A nanobody against a DUF503 domain-containing protein

The target, a DUF503 domain-containing protein from Tissierellia bacterium: MYSLTVKLTLFLPLSQSLKDKRRVRRAVIDRYQKKVLIKEVATQESWQSLTLGFALVSLRESDLYQQLDDLLYDITESGEVELQSRDFELVKL

The starting binder, a nanobody (VHH): QVQLVESGGGLVQAGGSLRLSCAASGFTFPIDRMRWYRQAPGKEREWVAAISDLIDYTYYADSVKGRFTISRDNAKNTVYLQMNSLKPEDTAVYYCNVRTLDSRGRYSNYWGQGTQVTVSA

This is the structural model for those sequences.
Amino acid sequence: MYSLTVKLTLFLPLSQSLKDKRRVRRAVIDRYQKKVLIKEVATQESWQSLTLGFALVSLRESDLYQQLDDLLYDITESGEVELQSRDFELVKL
Amino acid sequence: QVQLVESGGGLVQAGGSLRLSCAASGFTFPIDRMRWYRQAPGKEREWVAAISDLIDYTYYADSVKGRFTISRDNAKNTVYLQMNSLKPEDTAVYYCNVRTLDSRGRYSNYWGQGTQVTVSA
Repeated sequence: MYSLTVKLTLFLPLSQSLKDKRRVRRAVIDRYQKKVLIKEVATQESWQSLTLGFALVSLRESDLYQQLDDLLYDITESGEVELQSRDFELVKL
Repeated sequence: QVQLVESGGGLVQAGGSLRLSCAASGFTFPIDRMRWYRQAPGKEREWVAAISDLIDYTYYADSVKGRFTISRDNAKNTVYLQMNSLKPEDTAVYYCNVRTLDSRGRYSNYWGQGTQVTVSA
């Protein structure tokens, strides 16, 4: 069994307030909450940064990279959210 | 207009090697993900390998891990699949898939027409 622990730092180029950020955060989290539990884990005070943490689990290592890659594609496809950094760690249990 | 041209397929004996190429042209925006897929007769298309700028990683299906290597030459806008230790079960049409922006400013996936790989016993 493999797990992938992920931290994403996202930039919100159109955000002008914490209210704008909360709207974007809600939209991202609501889109994926049926597939994975996503939480804001840093940069809560920034109105242009959204730092999200989550974990993925699978029997196959390649499934985790494919799921992460597809999630990042979906989050960034509109251009309203830009990927600033991504950190992840694979653990075999 | 994005165009993808696969080449390098052919007939090879089991244990042999082939190098597939996917030349990409006509894209206006950066390509951030390239994948290889294959489809054997009567089977569903299956993913084989990926190189992704989004996760800064290369990854492979278990069935080809250790035998196939994906790579990219940015100067030529070309992605390669080096296939070593080929087996009859690797026989399929191999497709290149890339992601880039469409005319509406949305990311879209584009597919090549495929190149046949046949591995004889």

Every structure and every verdict on binding here was computed, not measured. Residues are numbered sequentially along each chain, not by an antibody scheme.

The site lay mainly on a target helix running from E61 to E77, with strand residues L83, R86 and F88 alongside. Binder R33 and R35, in CDR1, formed salt bridges with target D69 and D70. In CDR2, binder S52 and Y59 hydrogen-bonded to target D69, while binder L54, I55 and Y57 together covered target Y65, L68, L72 and Y73. From CDR3, binder R99 and Y107 also leaned on target Y73. In the framework, binder W47 rested against target S62 and Q66, and binder K65 paired with target E61.

Each candidate carried changes to the binder and was compared with the reference, the best design up to that point.

The first candidate, D53->S + Y59->L in CDR2, ranked lower than the start. Binder D53 had only grazed target R86, but binder Y59 had lain against target Y65 and Q66 while bonding to D69. Leucine has no hydroxyl for that bond, a plausible cost, although no reliable model of the complex emerged.

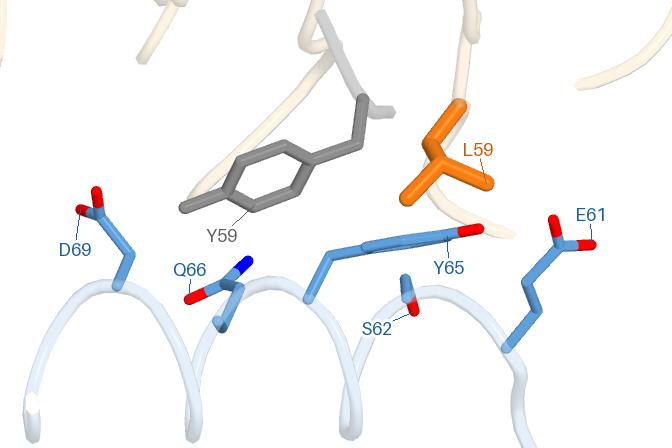
Y59->L is shown near target Y65, Q66 and D69, with the old side chain gray, the new one orange and target residues blue. These views use one predicted model apiece and draw its polar contacts as dashes; the description keeps to bonds found in a majority of the models.

R35->H + R99->Y + G105->N was predicted to diminish binding. Histidine is shorter than arginine and mostly neutral, so it probably could not keep the salt bridges from binder position 35 to target D69 and D70. The candidate could not be placed with confidence, and the CDR3 changes beside target Y73 and E77 may also have mattered.

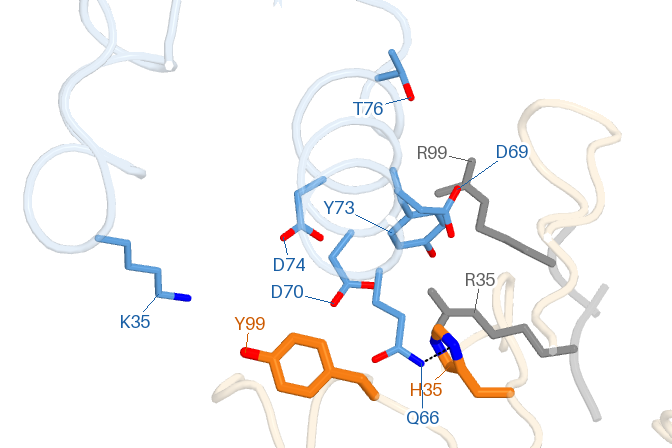
R35->H + R99->Y is shown near target D69, D70 and Y73.

The calculation disfavored I55->L + D56->E + R99->Q. Binder I55 had touched target Y65, L68 and D69, binder D56 had brushed target R86, and binder R99 had rested on target Y73. With no dependable structure, the contacts could not explain the result.

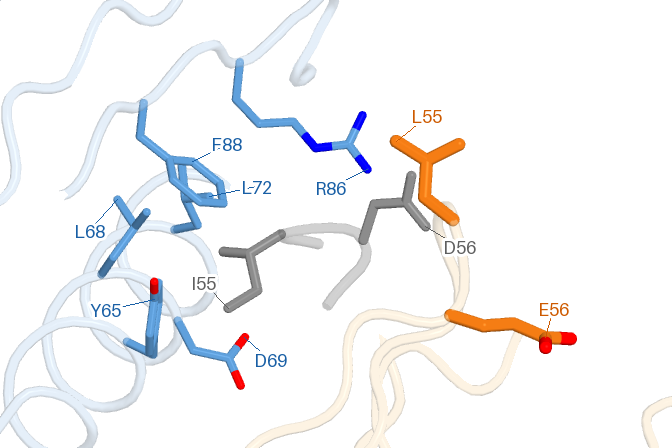
I55->L + D56->E is overlaid on the reference pose near target L68, D69 and R86.

F29->S, in CDR1, was expected to hurt. Binder F29 had no lasting contact with the target, and the candidate's placement was uncertain. A phenylalanine here often tucks into the nanobody itself, so serine may have loosened the loop carrying binder R33.

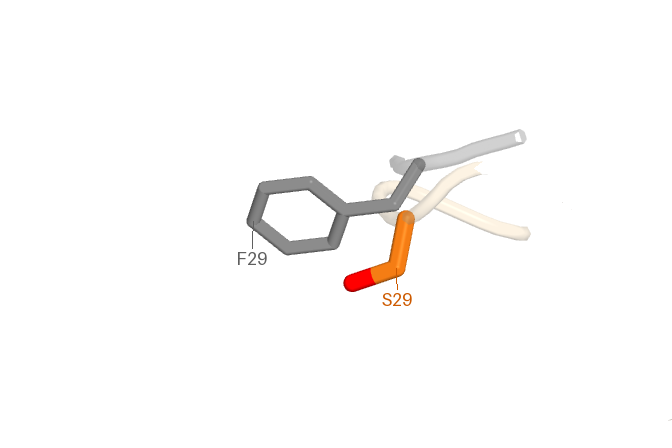
F29->S is overlaid on the reference pose, with no target residue close enough to draw.

D53->E + I55->L + T58->A was expected to enhance affinity and became the reference. Binder L55 kept target L68 and D69 but exchanged Y65 for L72 and F88, suggesting that leucine, which branches farther from the backbone, suited this hydrophobic patch. Target Y73 gained backbone hydrogen bonds with binder D32, E53 and L54, plus a hydrogen bond with binder S52. Binder position 58 stayed out of steady contact. No single change could take the credit, particularly as I55->L had also appeared in a lower-ranked combination.

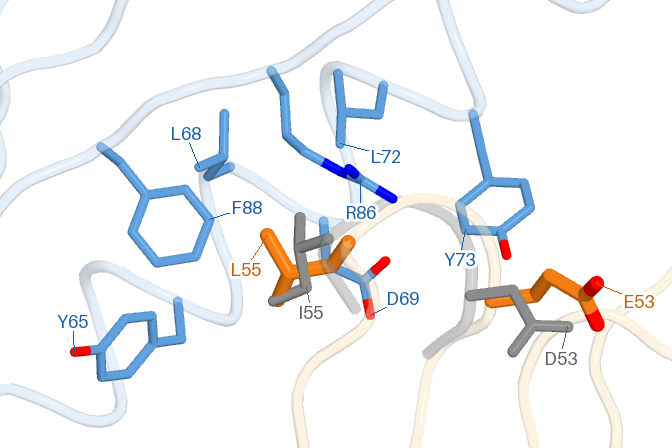
I55->L + D53->E is shown near target L68, L72, Y73 and F88.

L54->P + D56->N + Y107->H ranked far lower than this new reference and gave no trustworthy complex. Binder L54 had nestled against target L72, Y73 and L83, with backbone hydrogen bonds to Y73 and R86. Proline restricts the backbone and lacks an amide hydrogen, so it may have disrupted that arrangement. The accompanying changes, near target R86 and E77, could have contributed.

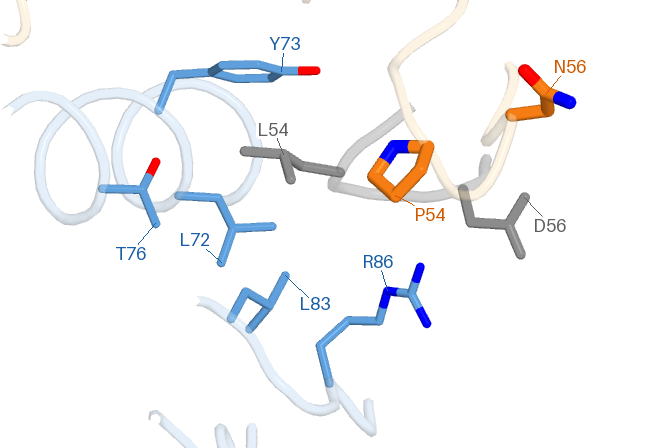
L54->P + D56->N is overlaid on the reference pose near target L72, Y73, L83 and R86.

D32->V + D56->Q + Y59->I was predicted to diminish binding sharply, and its bound position was unresolved. Binder D32 had contacted target Y73, while binder Y59 had spanned target Y65, Q66 and D69. As in the first candidate, an aliphatic residue at position 59 removed both ring and hydroxyl, which hinted at their value without isolating it.

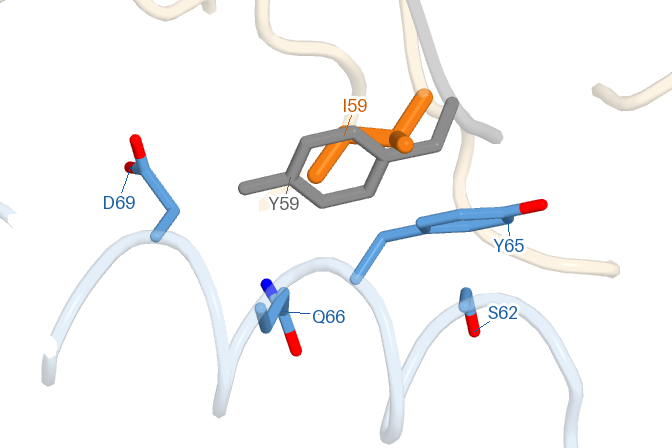
Y59->I is shown near target S62, Y65, Q66 and D69.

The calculation strongly disfavored R33->K + L55->N + R99->E and offered no convincing geometry. Lysine kept the charge of binder R33 but lacked the guanidinium that had bridged target D69 and D70. Asparagine put a polar group where leucine had met target L68, L72 and F88, and glutamate replaced an arginine lying near acidic target D74. Any of these could have been costly.

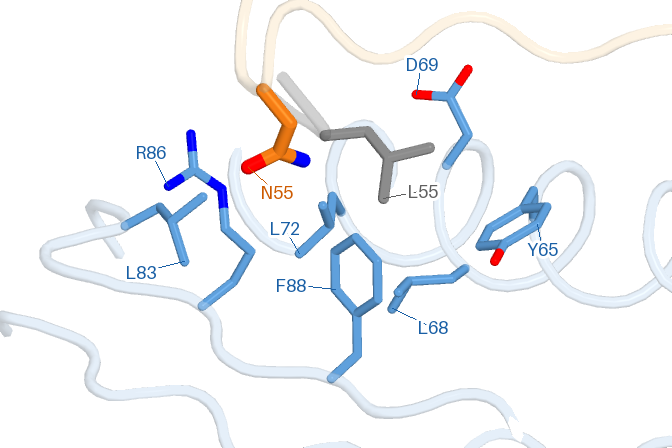
L55->N is overlaid on the reference pose near target L68, L72 and F88.

L54->Y alone was expected to reduce affinity. The tyrosine still lay against target L72 and Y73, kept the backbone bond to target R86 and added a hydrogen bond to target T76. However, contact with target L83 disappeared, as did the hydrogen bonds linking target Y73 to binder positions 32, 52, 53 and 54. The larger ring apparently gained its new bond by disturbing its neighbors.

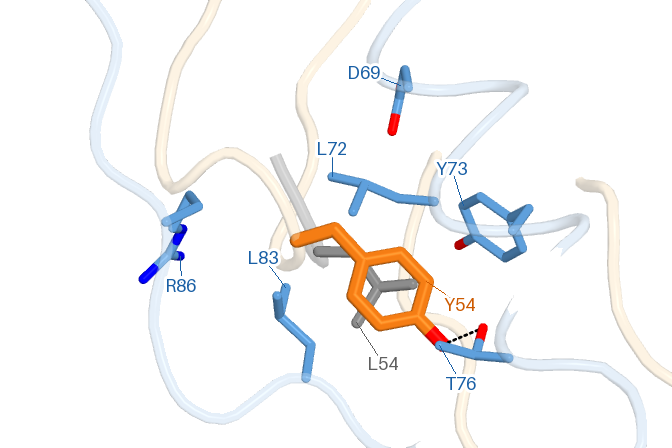
L54->Y is shown near target L72, Y73, T76 and L83.

R33->Q + Y57->L + Y107->L was expected to hurt badly, and the model could not settle on a complex. Glutamine removed a positive charge facing target D69 and D70. The leucines replaced rings that had met target Y65 and F88, from binder position 57, and target E77, from position 107. Lost charge pairing and lost packing were both plausible causes.

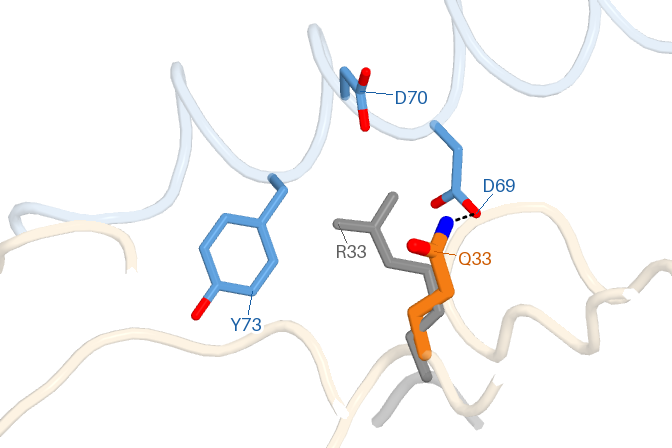
R33->Q is shown near target D69, D70 and Y73.

D32->T + N109->D was predicted to boost binding, and both changes were carried forward. Binder T32 preserved the aspartate's packing and backbone bond with target Y73 and added another hydrogen bond to it, as a hydroxyl able to donate or accept might. Binder position 109 made no steady contact before or after, but nearby Y107 gained packing against target Y73 and a hydrogen bond to target T76. Either change might have been responsible.

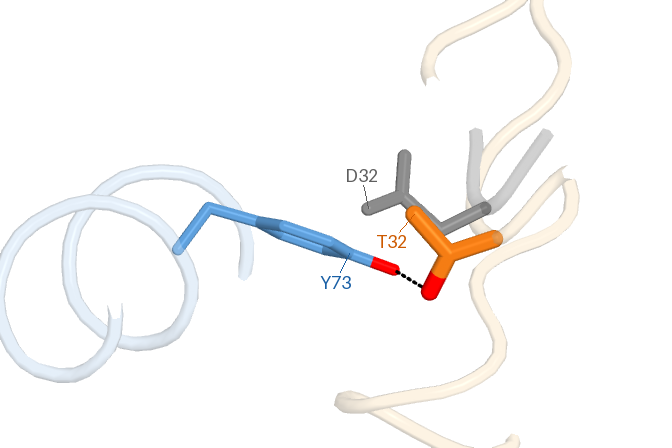
D32->T is shown beside target Y73.

D56->E ranked lower. In the current reference, binder D56 formed a salt bridge with target R86, and glutamate kept it while adding packing. The contacts therefore did not explain the outcome, though a longer side chain may cost more to hold still.

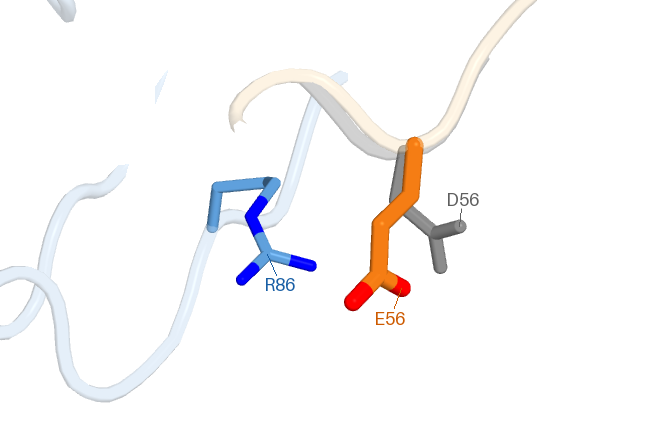
D56->E is shown beside target R86.

S52->W + Y57->V + G105->H was expected to reduce affinity greatly. Small binder S52 had hydrogen-bonded to target D69, in a space that tryptophan may have overfilled. Valine removed the ring lying against target Y65 and F88, while binder G105 had only skimmed target E77. No reliable structure was available to weigh these effects.

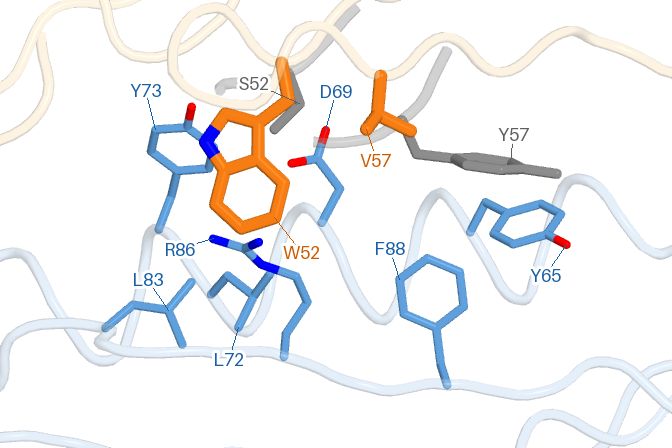
S52->W + Y57->V is overlaid on the reference pose near target Y65, D69 and F88.

L55->H was strongly disfavored by the calculation. Binder L55 had sat among target L68, D69, L72 and F88, and replacing it alone left the binder without a credible placement. A flat, polar imidazole probably fitted this largely hydrophobic patch poorly, in line with the earlier candidate containing asparagine here.

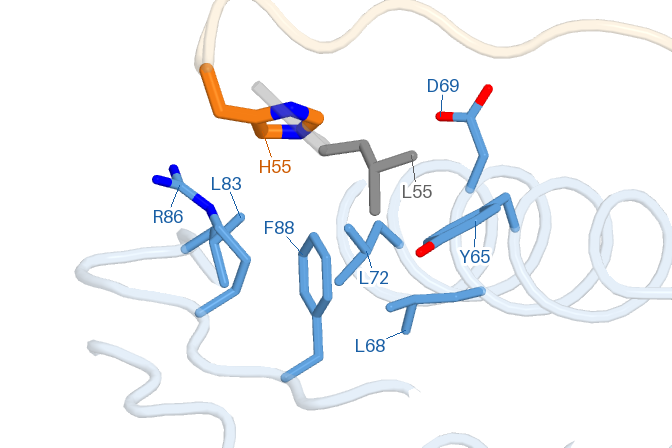
L55->H is overlaid on the reference pose near target L68, D69, L72 and F88.

T32->D + L55->I + R99->L was predicted to diminish binding. Restoring the two starting residues removed binder position 32's added hydrogen bond to target Y73 and position 55's contact with target F88. Binder L99 rested on target Y73 as arginine had. Elsewhere, binder R33 gained packing against target D69, but binder R35 lost its salt bridge to target D70 and binder Y107 its bond to target T76. The penalty may have been shared among these losses.

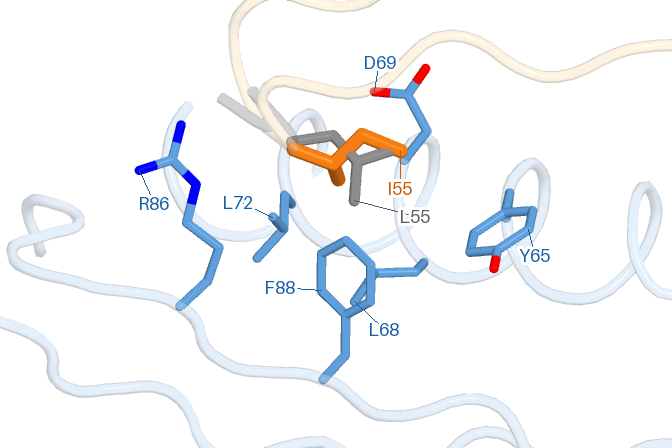
L55->I is shown near target L68, L72 and F88.

D102->S, in CDR3, ranked higher and was kept. Neither side chain made lasting contact with the target, so the contacts gave no explanation. Removing a negative charge from a binder facing an acidic helix was one possible reason.

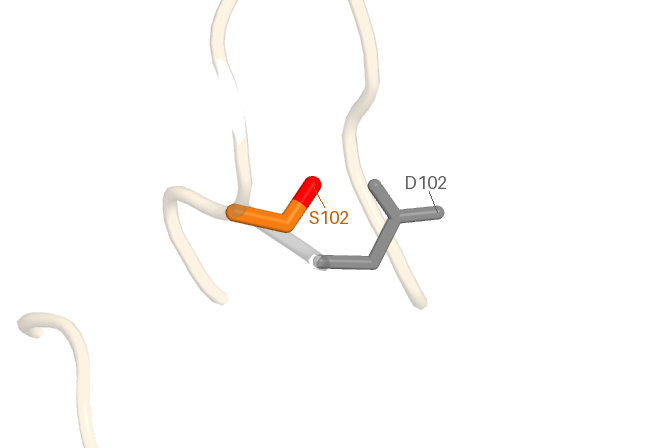
D102->S is shown with no target residue close enough to draw.

That candidate was the best overall, carrying D32->T + D53->E + I55->L + T58->A + D102->S + N109->D. It ranked far higher than the start, although its interface was predicted with only moderate confidence.

The final sequence: QVQLVESGGGLVQAGGSLRLSCAASGFTFPITRMRWYRQAPGKEREWVAAISELLDYAYYADSVKGRFTISRDNAKNTVYLQMNSLKPEDTAVYYCNVRTLSSRGRYSDYWGQGTQVTVSA

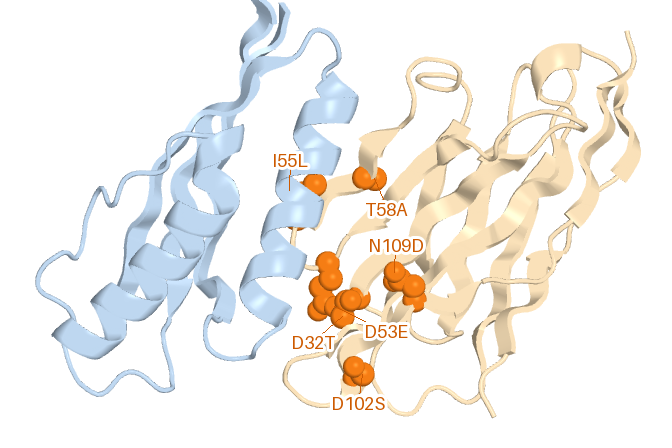
The whole final complex is shown with the target pale blue, the binder pale orange and side chains that differ from the start as orange spheres.

For this target, the predictions favored leucines at binder positions 54 and 55, covering the hydrophobic patch of target L68, L72, L83 and F88. They favored meeting target D69 with binder R33, which also paired with target D70, and with the hydroxyls of binder S52 and Y59. Around target Y73, the preferred design placed hydrogen-bonding T32 and the packing surfaces of R99 and Y107. Binder Y57 and Y59 laid aromatic rings against target Y65, while framework W47 and K65, never varied, held the start of the helix.

The clearest things to avoid, each predicted to hurt alone, were histidine at binder position 55, tyrosine at 54, glutamate at 56 and serine at 29. Proline at 54, bulk at 52 and replacement of the CDR1 arginines or interface tyrosines were tested only in combinations, so those warnings were less certain. An added contact did not guarantee better predicted binding, and residues with no steady target contact could shift it either way.